Redesigning a helical minibinder against the enzyme Cap8N

The target is Cap8N, a capsular polysaccharide synthesis enzyme from Staphylococcus. The site on it poses a mixed chemical problem. Its middle is greasy, with Leu173, Pro174, Ile175 and Pro177 beside Phe233, Leu234 and Leu235, and a helix carrying Met241 and Leu245 leads to an exposed Phe248. Around this lie positive charges: Lys165, Arg172, Lys247 and Arg249. A binder has to cover the greasy surface without leaving those charges unanswered. Every structure and every change in binding described here is a model's calculation, not a laboratory observation.

Target sequence: MAKHILITGSSGYVGSHLADSLEQLGNKVSRLNVKNTLWKELDFKQYDAIIHTAALVHNNDPNAQLAEYFRVNMHLTFNLAMEAKKCGVKHFVFMSTMAVFGEDGKIGEMVELTNPTNLKPVTNYGISKAKAEAKIREIADDNFKVAIIRPPMIYGVGSPGNFTKLIKVAKRLPIIPNLSNARSALYIKHLEQFVNEIIKHEMTGIYHPKDKFEFNTTKVVTEIRKNEHKNTFLLPIPKAMYPILNKFRVISKIYGNLVYAKSLYAHESKVAIDNQKFETIIKDIMNKY

Starting binder sequence: MSSSSDRQRGRAIFVRHVSSLFLFLSEDDDEDSPLVRRFRRFLEATVARLAAELGDDPLTEAEAEALLARYAERTGGFRVVDPDPFR

Folding the sequences together gives this model.
Amino acid sequence: MAKHILITGSSGYVGSHLADSLEQLGNKVSRLNVKNTLWKELDFKQYDAIIHTAALVHNNDPNAQLAEYFRVNMHLTFNLAMEAKKCGVKHFVFMSTMAVFGEDGKIGEMVELTNPTNLKPVTNYGISKAKAEAKIREIADDNFKVAIIRPPMIYGVGSPGNFTKLIKVAKRLPIIPNLSNARSALYIKHLEQFVNEIIKHEMTGIYHPKDKFEFNTTKVVTEIRKNEHKNTFLLPIPKAMYPILNKFRVISKIYGNLVYAKSLYAHESKVAIDNQKFETIIKDIMNKY
Amino acid sequence: MSSSSDRQRGRAIFVRHVSSLFLFLSEDDDEDSPLVRRFRRFLEATVARLAAELGDDPLTEAEAEALLARYAERTGGFRVVDPDPFR
């Protein structure tokens, strides 16, 4: 069944992928720029659903403050949702984040997220997203259905952030830390399928989608180098170094353990995703680099 | 055969690459503690010292990888350790 869907943040990685995927399924997709106030003049009555992906994620402005994150991620989100509801839009899908739980991961110790209501965000991004979630849930009802999606690290060809950093490491450095870890992650093509099902069935609630396998950072880098036909040297890391490494937030986000517990993702969804195998995903990604 | 010289250069390249790896992984870190600052300064000094010690001859990536491979073969550096599944 074809729908008319409004997507914010469609110039970003996630938003562009979702827009393209929904169009390929035969939906009409409108792309909204929310950086100016012209969106307030938009006639929302025409849309069956809104997917809100626009957000302030990383700000290179040295003067960026919590108030700017609140203005973009919380106030804009709530004002958009209120106008959509006022105009009779039936379905609002909010792209949230694993960051609302406030965990970077930990090397040498499993960090397992089990409670969907125990949010402890620590970054301005996570705090603002958690507050946005709370505000849009206040206005959800039978006539304004709300779905909140909290993905872990989203990865794929051209993805921003830590996955691209791993590709750079893999292409340039033959020596890789041999750290055993597990991280929940989500391939962009799996997110596309997940969101398509959310939209198709007008689903509501809070969702914690992830790939069926856990991201093992050492295996990811090794597999990337294998596709480049390069040797890999595994560096043993003494456990005595773990406390030092855990002091670095970026290293903890890459090599720490951080997973969604089965209780978070097995309960909430009948969403059918055609999950690809890890090696196939990496091969497909490296074919584009 | 100049295997002692090759081992010494392979070891130096290995340590430089490891130090560079951790500098790269930590370069955008917002942690501001004396321990983090001291550790980064140690890694920076190590990379600088080893760059000076590798001689006047800048190695290509292929040459460096060949020396690392010979060094790793003697230390078993191609081990792929299966990750412990979470729990």

The binder's first helix lies along the target's 173 to 177 stretch, its second helix reaches Phe248, and its third helix and C-terminal segment sit near Phe233 and Leu234. Each step below is judged against the working design, the best one so far.

The first step is His17Trp. His17, on the binder's first helix, touches the target's Leu173, Pro174 and Ile175. Predicted affinity is higher, and Trp17 enters the working design. It keeps all three contacts, and the binder's Leu21 also gains Ile176. A likely reason is that the larger aromatic ring offers more nonpolar surface to these greasy neighbors.

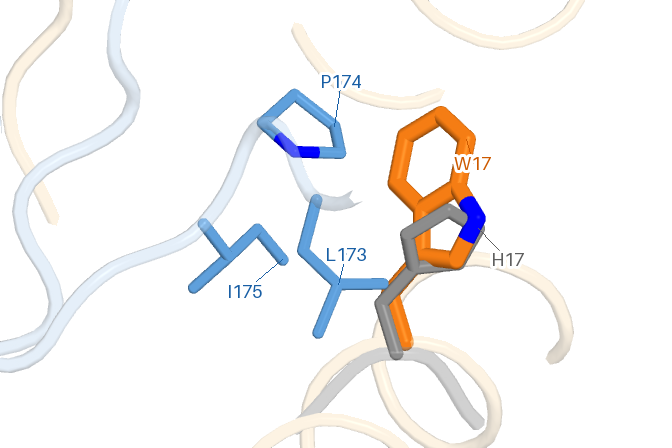
His17Trp near the target's Leu173, Pro174 and Ile175, with the old side chain gray, the new one orange and the target's residues blue. Here and below, any dashes link polar atoms that lie close in one sampled model; the description keeps to bonds found in a majority of the models.

The next step pairs Leu25Pro with Ala69Gly. Leu25, on the first helix, touches the target's Pro177, Ile251 and Tyr255; Ala69, on the third, touches Phe233. The predicted effect is strongly negative, and the working design stays unchanged. The model cannot place this variant reliably, so there are no new contacts to read. Proline tends to break a helix, which may be the cause, though the glycine could contribute.

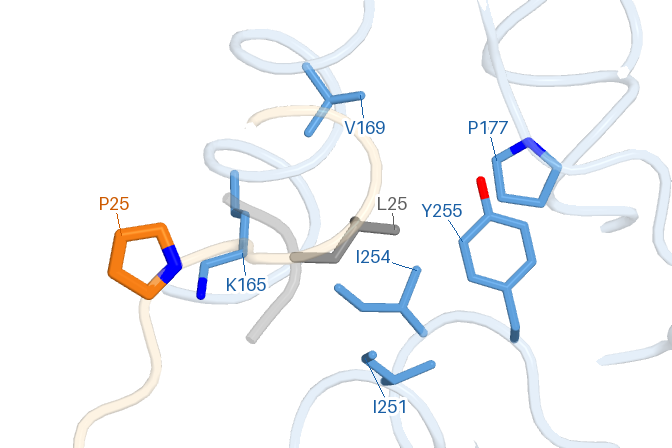
Leu25Pro, with the variant laid onto the earlier design's pose, near the target's Lys165, Val169, Pro177, Ile251, Ile254 and Tyr255.

Phe14Trp and Glu65Asn come together next. Phe14 rests on the target's Ile175 and Leu235, while Glu65, on the third helix, meets Phe233. Predicted affinity is lower, so neither replacement is kept. Both new residues hold the same contacts as the old ones, so the contacts do not explain the loss or say which replacement causes it.

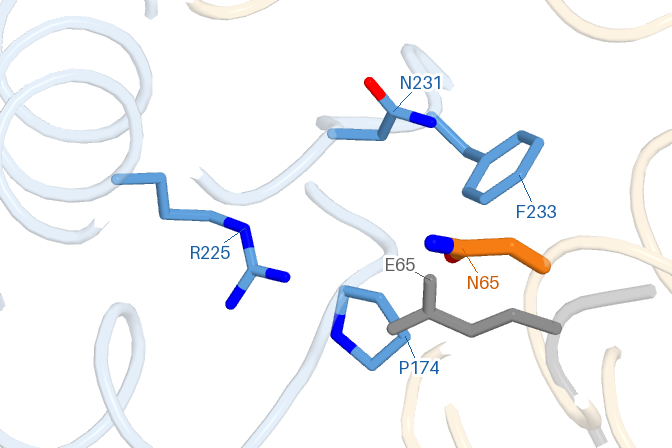
Glu65Asn near the target's Pro174, Arg225, Asn231 and Phe233.

Glu31Ala changes the loop between the first two helices, where Glu31 makes only a slight contact with the target's Lys247. Predicted affinity is essentially unchanged, and the working design keeps Glu31. Ala31 has no lasting contact with the target. The glutamate's hold on Lys247 was probably too loose to matter much.

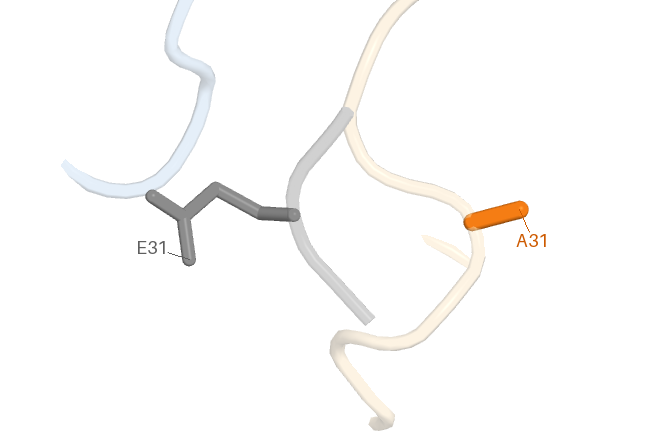
Glu31Ala, with the old binder laid onto the new pose and no target residue close enough to be drawn.

Leu21Ile is now tried with Arg79Asn. Leu21 touches the target's Leu173, Ile176 and Pro177, and Arg79, in the binder's short strand, shares a backbone-to-backbone hydrogen bond with Leu234. The predicted effect is negative, and large; the working design stands. No dependable placement of the variant emerges, and the pair cannot be untangled into a single cause.

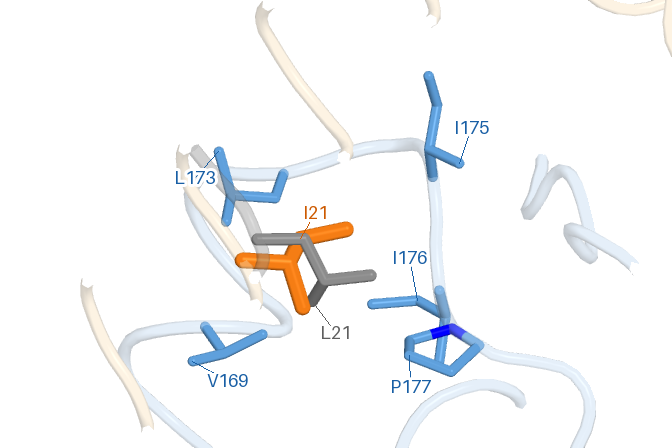
Leu21Ile near the target's Val169, Leu173, Ile175, Ile176 and Pro177.

Pro83Val acts alone, in the C-terminal loop, where Pro83 lies against the target's His229, Lys230 and Asn231. Predicted affinity is much lower, and Pro83 remains. Again the model gives no trustworthy pose. Since both side chains are nonpolar, the loss may come from proline's rigidity, which would help hold this loop in shape.

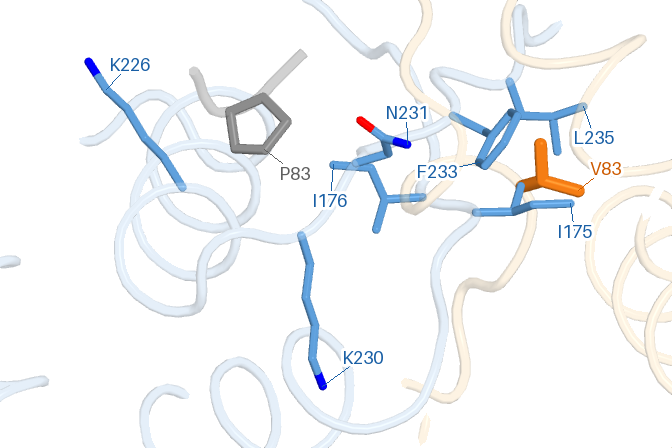
Pro83Val, with the variant laid onto the earlier design's pose, near the target's Ile175, Ile176, Lys226, Lys230, Asn231, Phe233 and Leu235.

In Ser20Glu, a small polar residue on the first helix gives way to a longer, negatively charged one. Ser20 touches the target's Leu173. The predicted effect is positive, and Glu20 joins Trp17 in the working design. The listed contact is still Leu173 alone, but the target's positively charged Arg172 is next door, and attraction between opposite charges is a plausible reason.

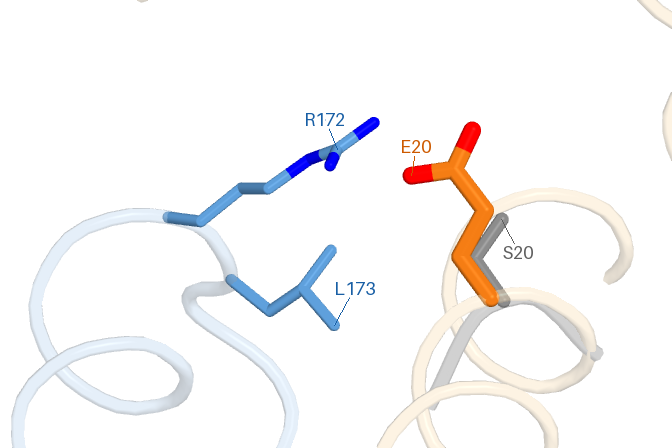
Ser20Glu near the target's Arg172 and Leu173.

Leu35Arg falls on the second helix, where Leu35 sits against the target's Lys247 and Phe248. Predicted affinity drops sharply, and Leu35 stays. The variant's pose is too uncertain to show what Arg35 does. Placing a positive charge beside Lys247 probably creates repulsion.

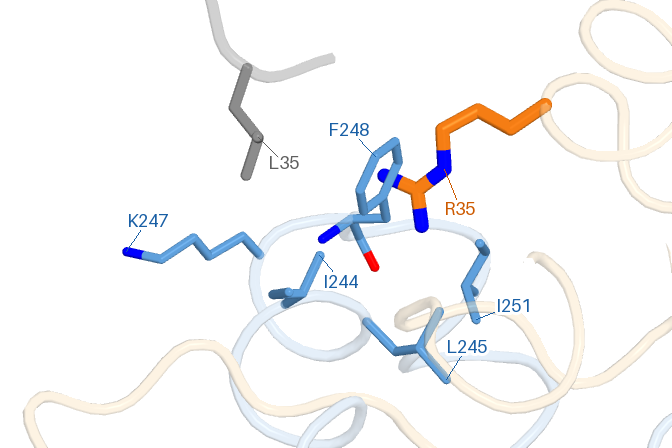
Leu35Arg, with the variant laid onto the earlier design's pose, near the target's Ile244, Leu245, Lys247, Phe248 and Ile251.

Val18Pro and Asp82Glu follow as a pair. Val18, on the first helix, touches the target's Ile175 and Leu235; Asp82, in the C-terminal loop, only grazes Asn231. This step too has a strongly negative predicted effect, and neither replacement is carried forward. The binding pose is unresolved. Proline within a helix is the likelier culprit, since the other replacement keeps the charge, but the pair was not separated.

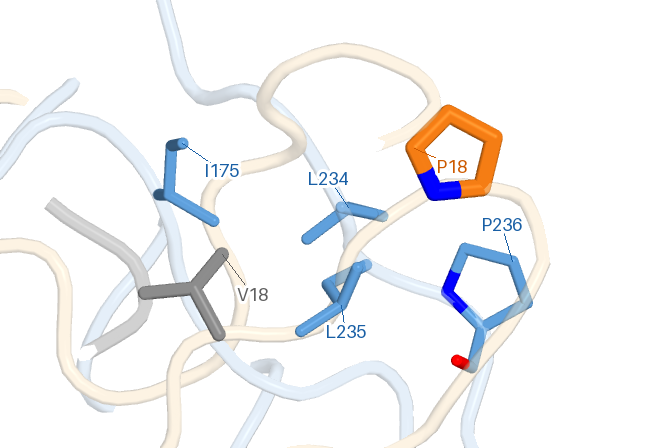
Val18Pro, with the variant laid onto the earlier design's pose, near the target's Ile175, Leu234, Leu235 and Pro236.

Leu35Asn returns to the second helix, now alongside Glu61Ile. Leu35 still meets Lys247 and Phe248 of the target, and Glu61, on the third helix, has a faint contact with Lys230. Predicted affinity is far lower, and the working design is kept. With no confident placement, contacts offer no guide. Asparagine puts a polar group where a nonpolar one sat, which may hurt, but the loss of Glu61's charge could also count.

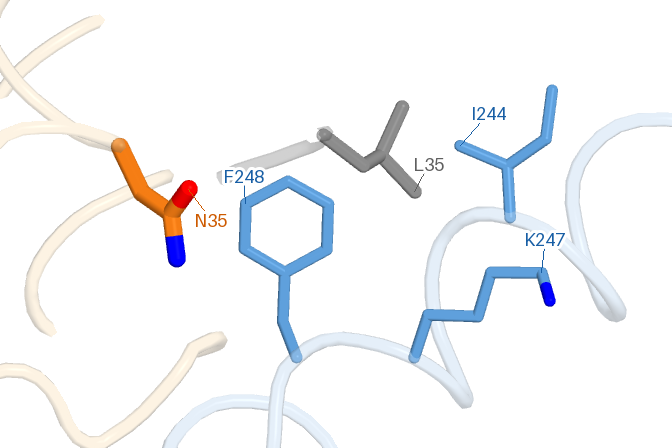
Leu35Asn, with the variant laid onto the earlier design's pose, near the target's Ile244, Lys247 and Phe248.

Phe78Ile and Val80Leu together reshape the C-terminal segment. Phe78 touches the target's Phe233, and Val80 touches Asn231 and Phe233. Predicted affinity is higher, and both replacements enter the working design. Leu80 keeps Phe233, while Ile78 has just a marginal contact with Pro236. Elsewhere the binder loses Val18's contact with Ile175, Leu25's with Pro177, and a hydrogen bond from Glu27's backbone to Lys165. The contacts therefore do not account for the gain, and credit belongs to the pair.

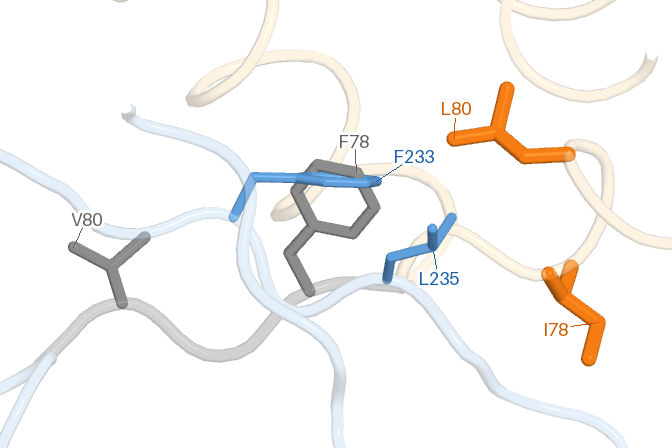
Phe78Ile and Val80Leu, with the old binder laid onto the new pose, near the target's Phe233 and Leu235.

Asp28Met and Asp29Asn alter two neighboring acids in the first loop. Asp28 touches the target's Val250; Asp29 touches Phe248, and its side chain hydrogen-bonds to the backbone of Arg249. Predicted affinity is lower, and both aspartates stay. The binder settles differently: Met28 meets Lys165 and Ile254, with a backbone hydrogen bond to Lys165, and Asn29 meets Val250. Contacts from Leu25, Ser26 and Leu35 are lost, though Pro83 gains Lys226. Removing two negative charges from a positively charged neighborhood may be part of the cost.

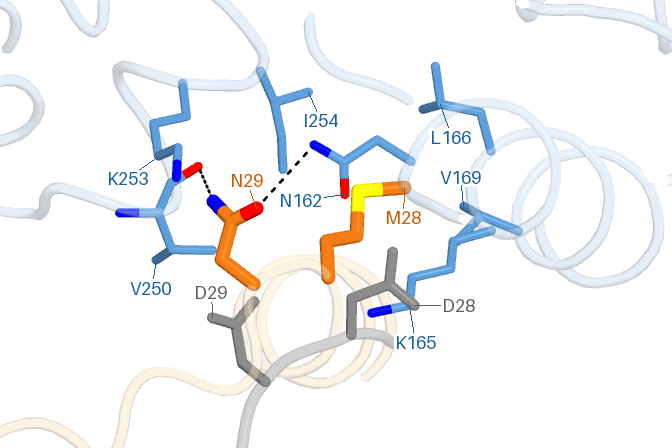
Asp28Met and Asp29Asn, with the old binder laid onto the new pose, near the target's Asn162, Lys165, Leu166, Val169, Val250, Lys253 and Ile254.

Trp17Val and Leu35Trp are made together. Trp17 covers the target's Leu173, Pro174 and Ile175, and Leu35 now touches Ile244 and Lys247. The predicted effect is heavily negative, and the working design holds. Val17 keeps only weak contact with Leu173 and Ile175, Trp35 turns up against Phe248, and the binder moves. Leu21, Phe22 and Leu25 each gain a contact, but Phe24 loses Lys165, and Ser26 and Asp29 lose Phe248. The smaller side chain at 17 probably covers too little greasy surface, though the bulk at 35 may be as much to blame.

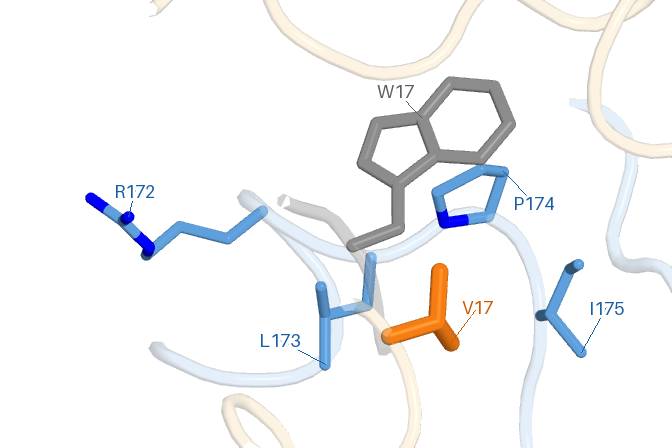
Trp17Val near the target's Arg172, Leu173, Pro174 and Ile175.

Ser26Gln and Asp29Asn form the next pair. Ser26 touches the target's Phe248, as does Asp29, whose side chain also hydrogen-bonds to Arg249's backbone. Predicted affinity is much lower, and neither is kept. Gln26 and Asn29 both still touch Phe248, but the hydrogen bond to Arg249 is gone. Its loss, along with that of Asp29's negative charge, may explain part of the drop; the share due to Gln26 is unknown.

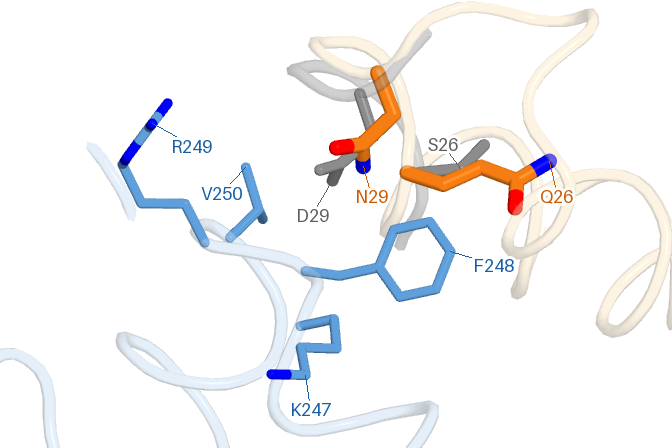
Ser26Gln and Asp29Asn near the target's Lys247, Phe248, Arg249 and Val250.

Leu35Ala comes with Thr46Val, both on the second helix. Leu35 touches the target's Ile244 and Lys247, and Thr46 touches Leu235. Predicted affinity is higher, and both replacements join the working design. Ala35 keeps Lys247 but not Ile244, and Val46 keeps Leu235. A nonpolar valine suits greasy Leu235 better than threonine does, which may help, but the two replacements were not tested apart.

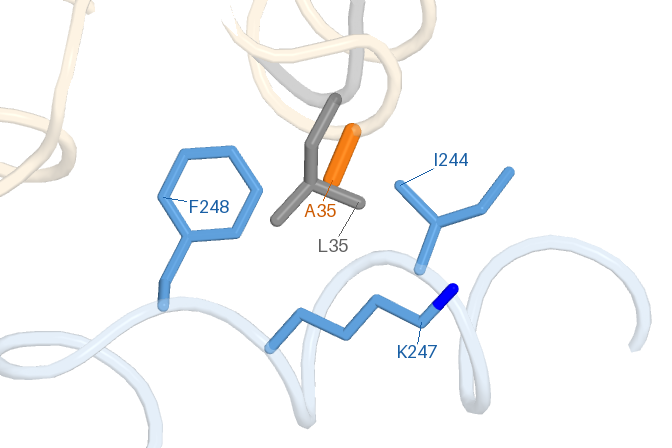
Leu35Ala near the target's Ile244, Lys247 and Phe248.

This is the best design of the series, carrying Trp17, Glu20, Ala35, Val46, Ile78 and Leu80, and its predicted affinity is far higher than the starting binder's. In its confident computed pose, Glu20 forms a salt bridge with the target's Arg172, and Ile78 rests on Phe233, Leu234 and Leu235.

Final binder sequence: MSSSSDRQRGRAIFVRWVSELFLFLSEDDDEDSPAVRRFRRFLEAVVARLAAELGDDPLTEAEAEALLARYAERTGGIRLVDPDPFR

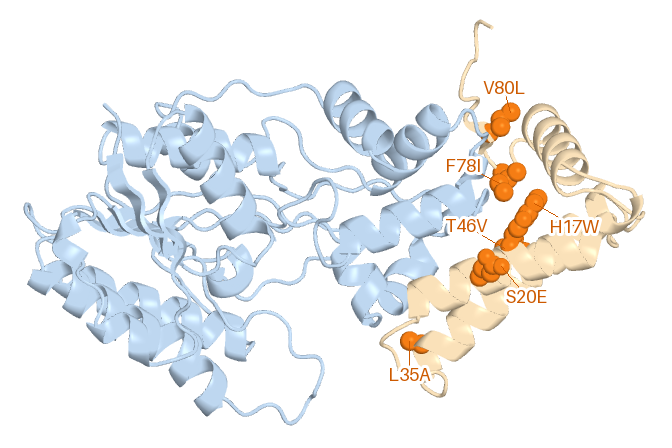
The whole final complex, with the target pale blue, the binder pale orange and the side chains that differ from the start shown as orange spheres.

What the predictions favor for this target is a greasy core edged with negative charge. On the first helix, they favor a broad aromatic at 17 over Leu173, Pro174 and Ile175, an acid at 20 near Arg172, and leucines at 21 and 25. Proline at 18 or 25 is best avoided, though each was tested with a partner. In the following loop, the acids at 28 and 29 look worth keeping beside Arg249; Asn29 lost in both of its pairings. On the second helix, Phe39 and Phe42 cover greasy ground around Met241, and position 46 accepts a nonpolar valine. Position 35 calls for a nonpolar side chain and tolerates a small one; arginine fails there by itself, while asparagine and tryptophan fail only in company. Near Phe233 and Leu234, Ile78 and Leu80 work as a pair, and Pro83 should stay.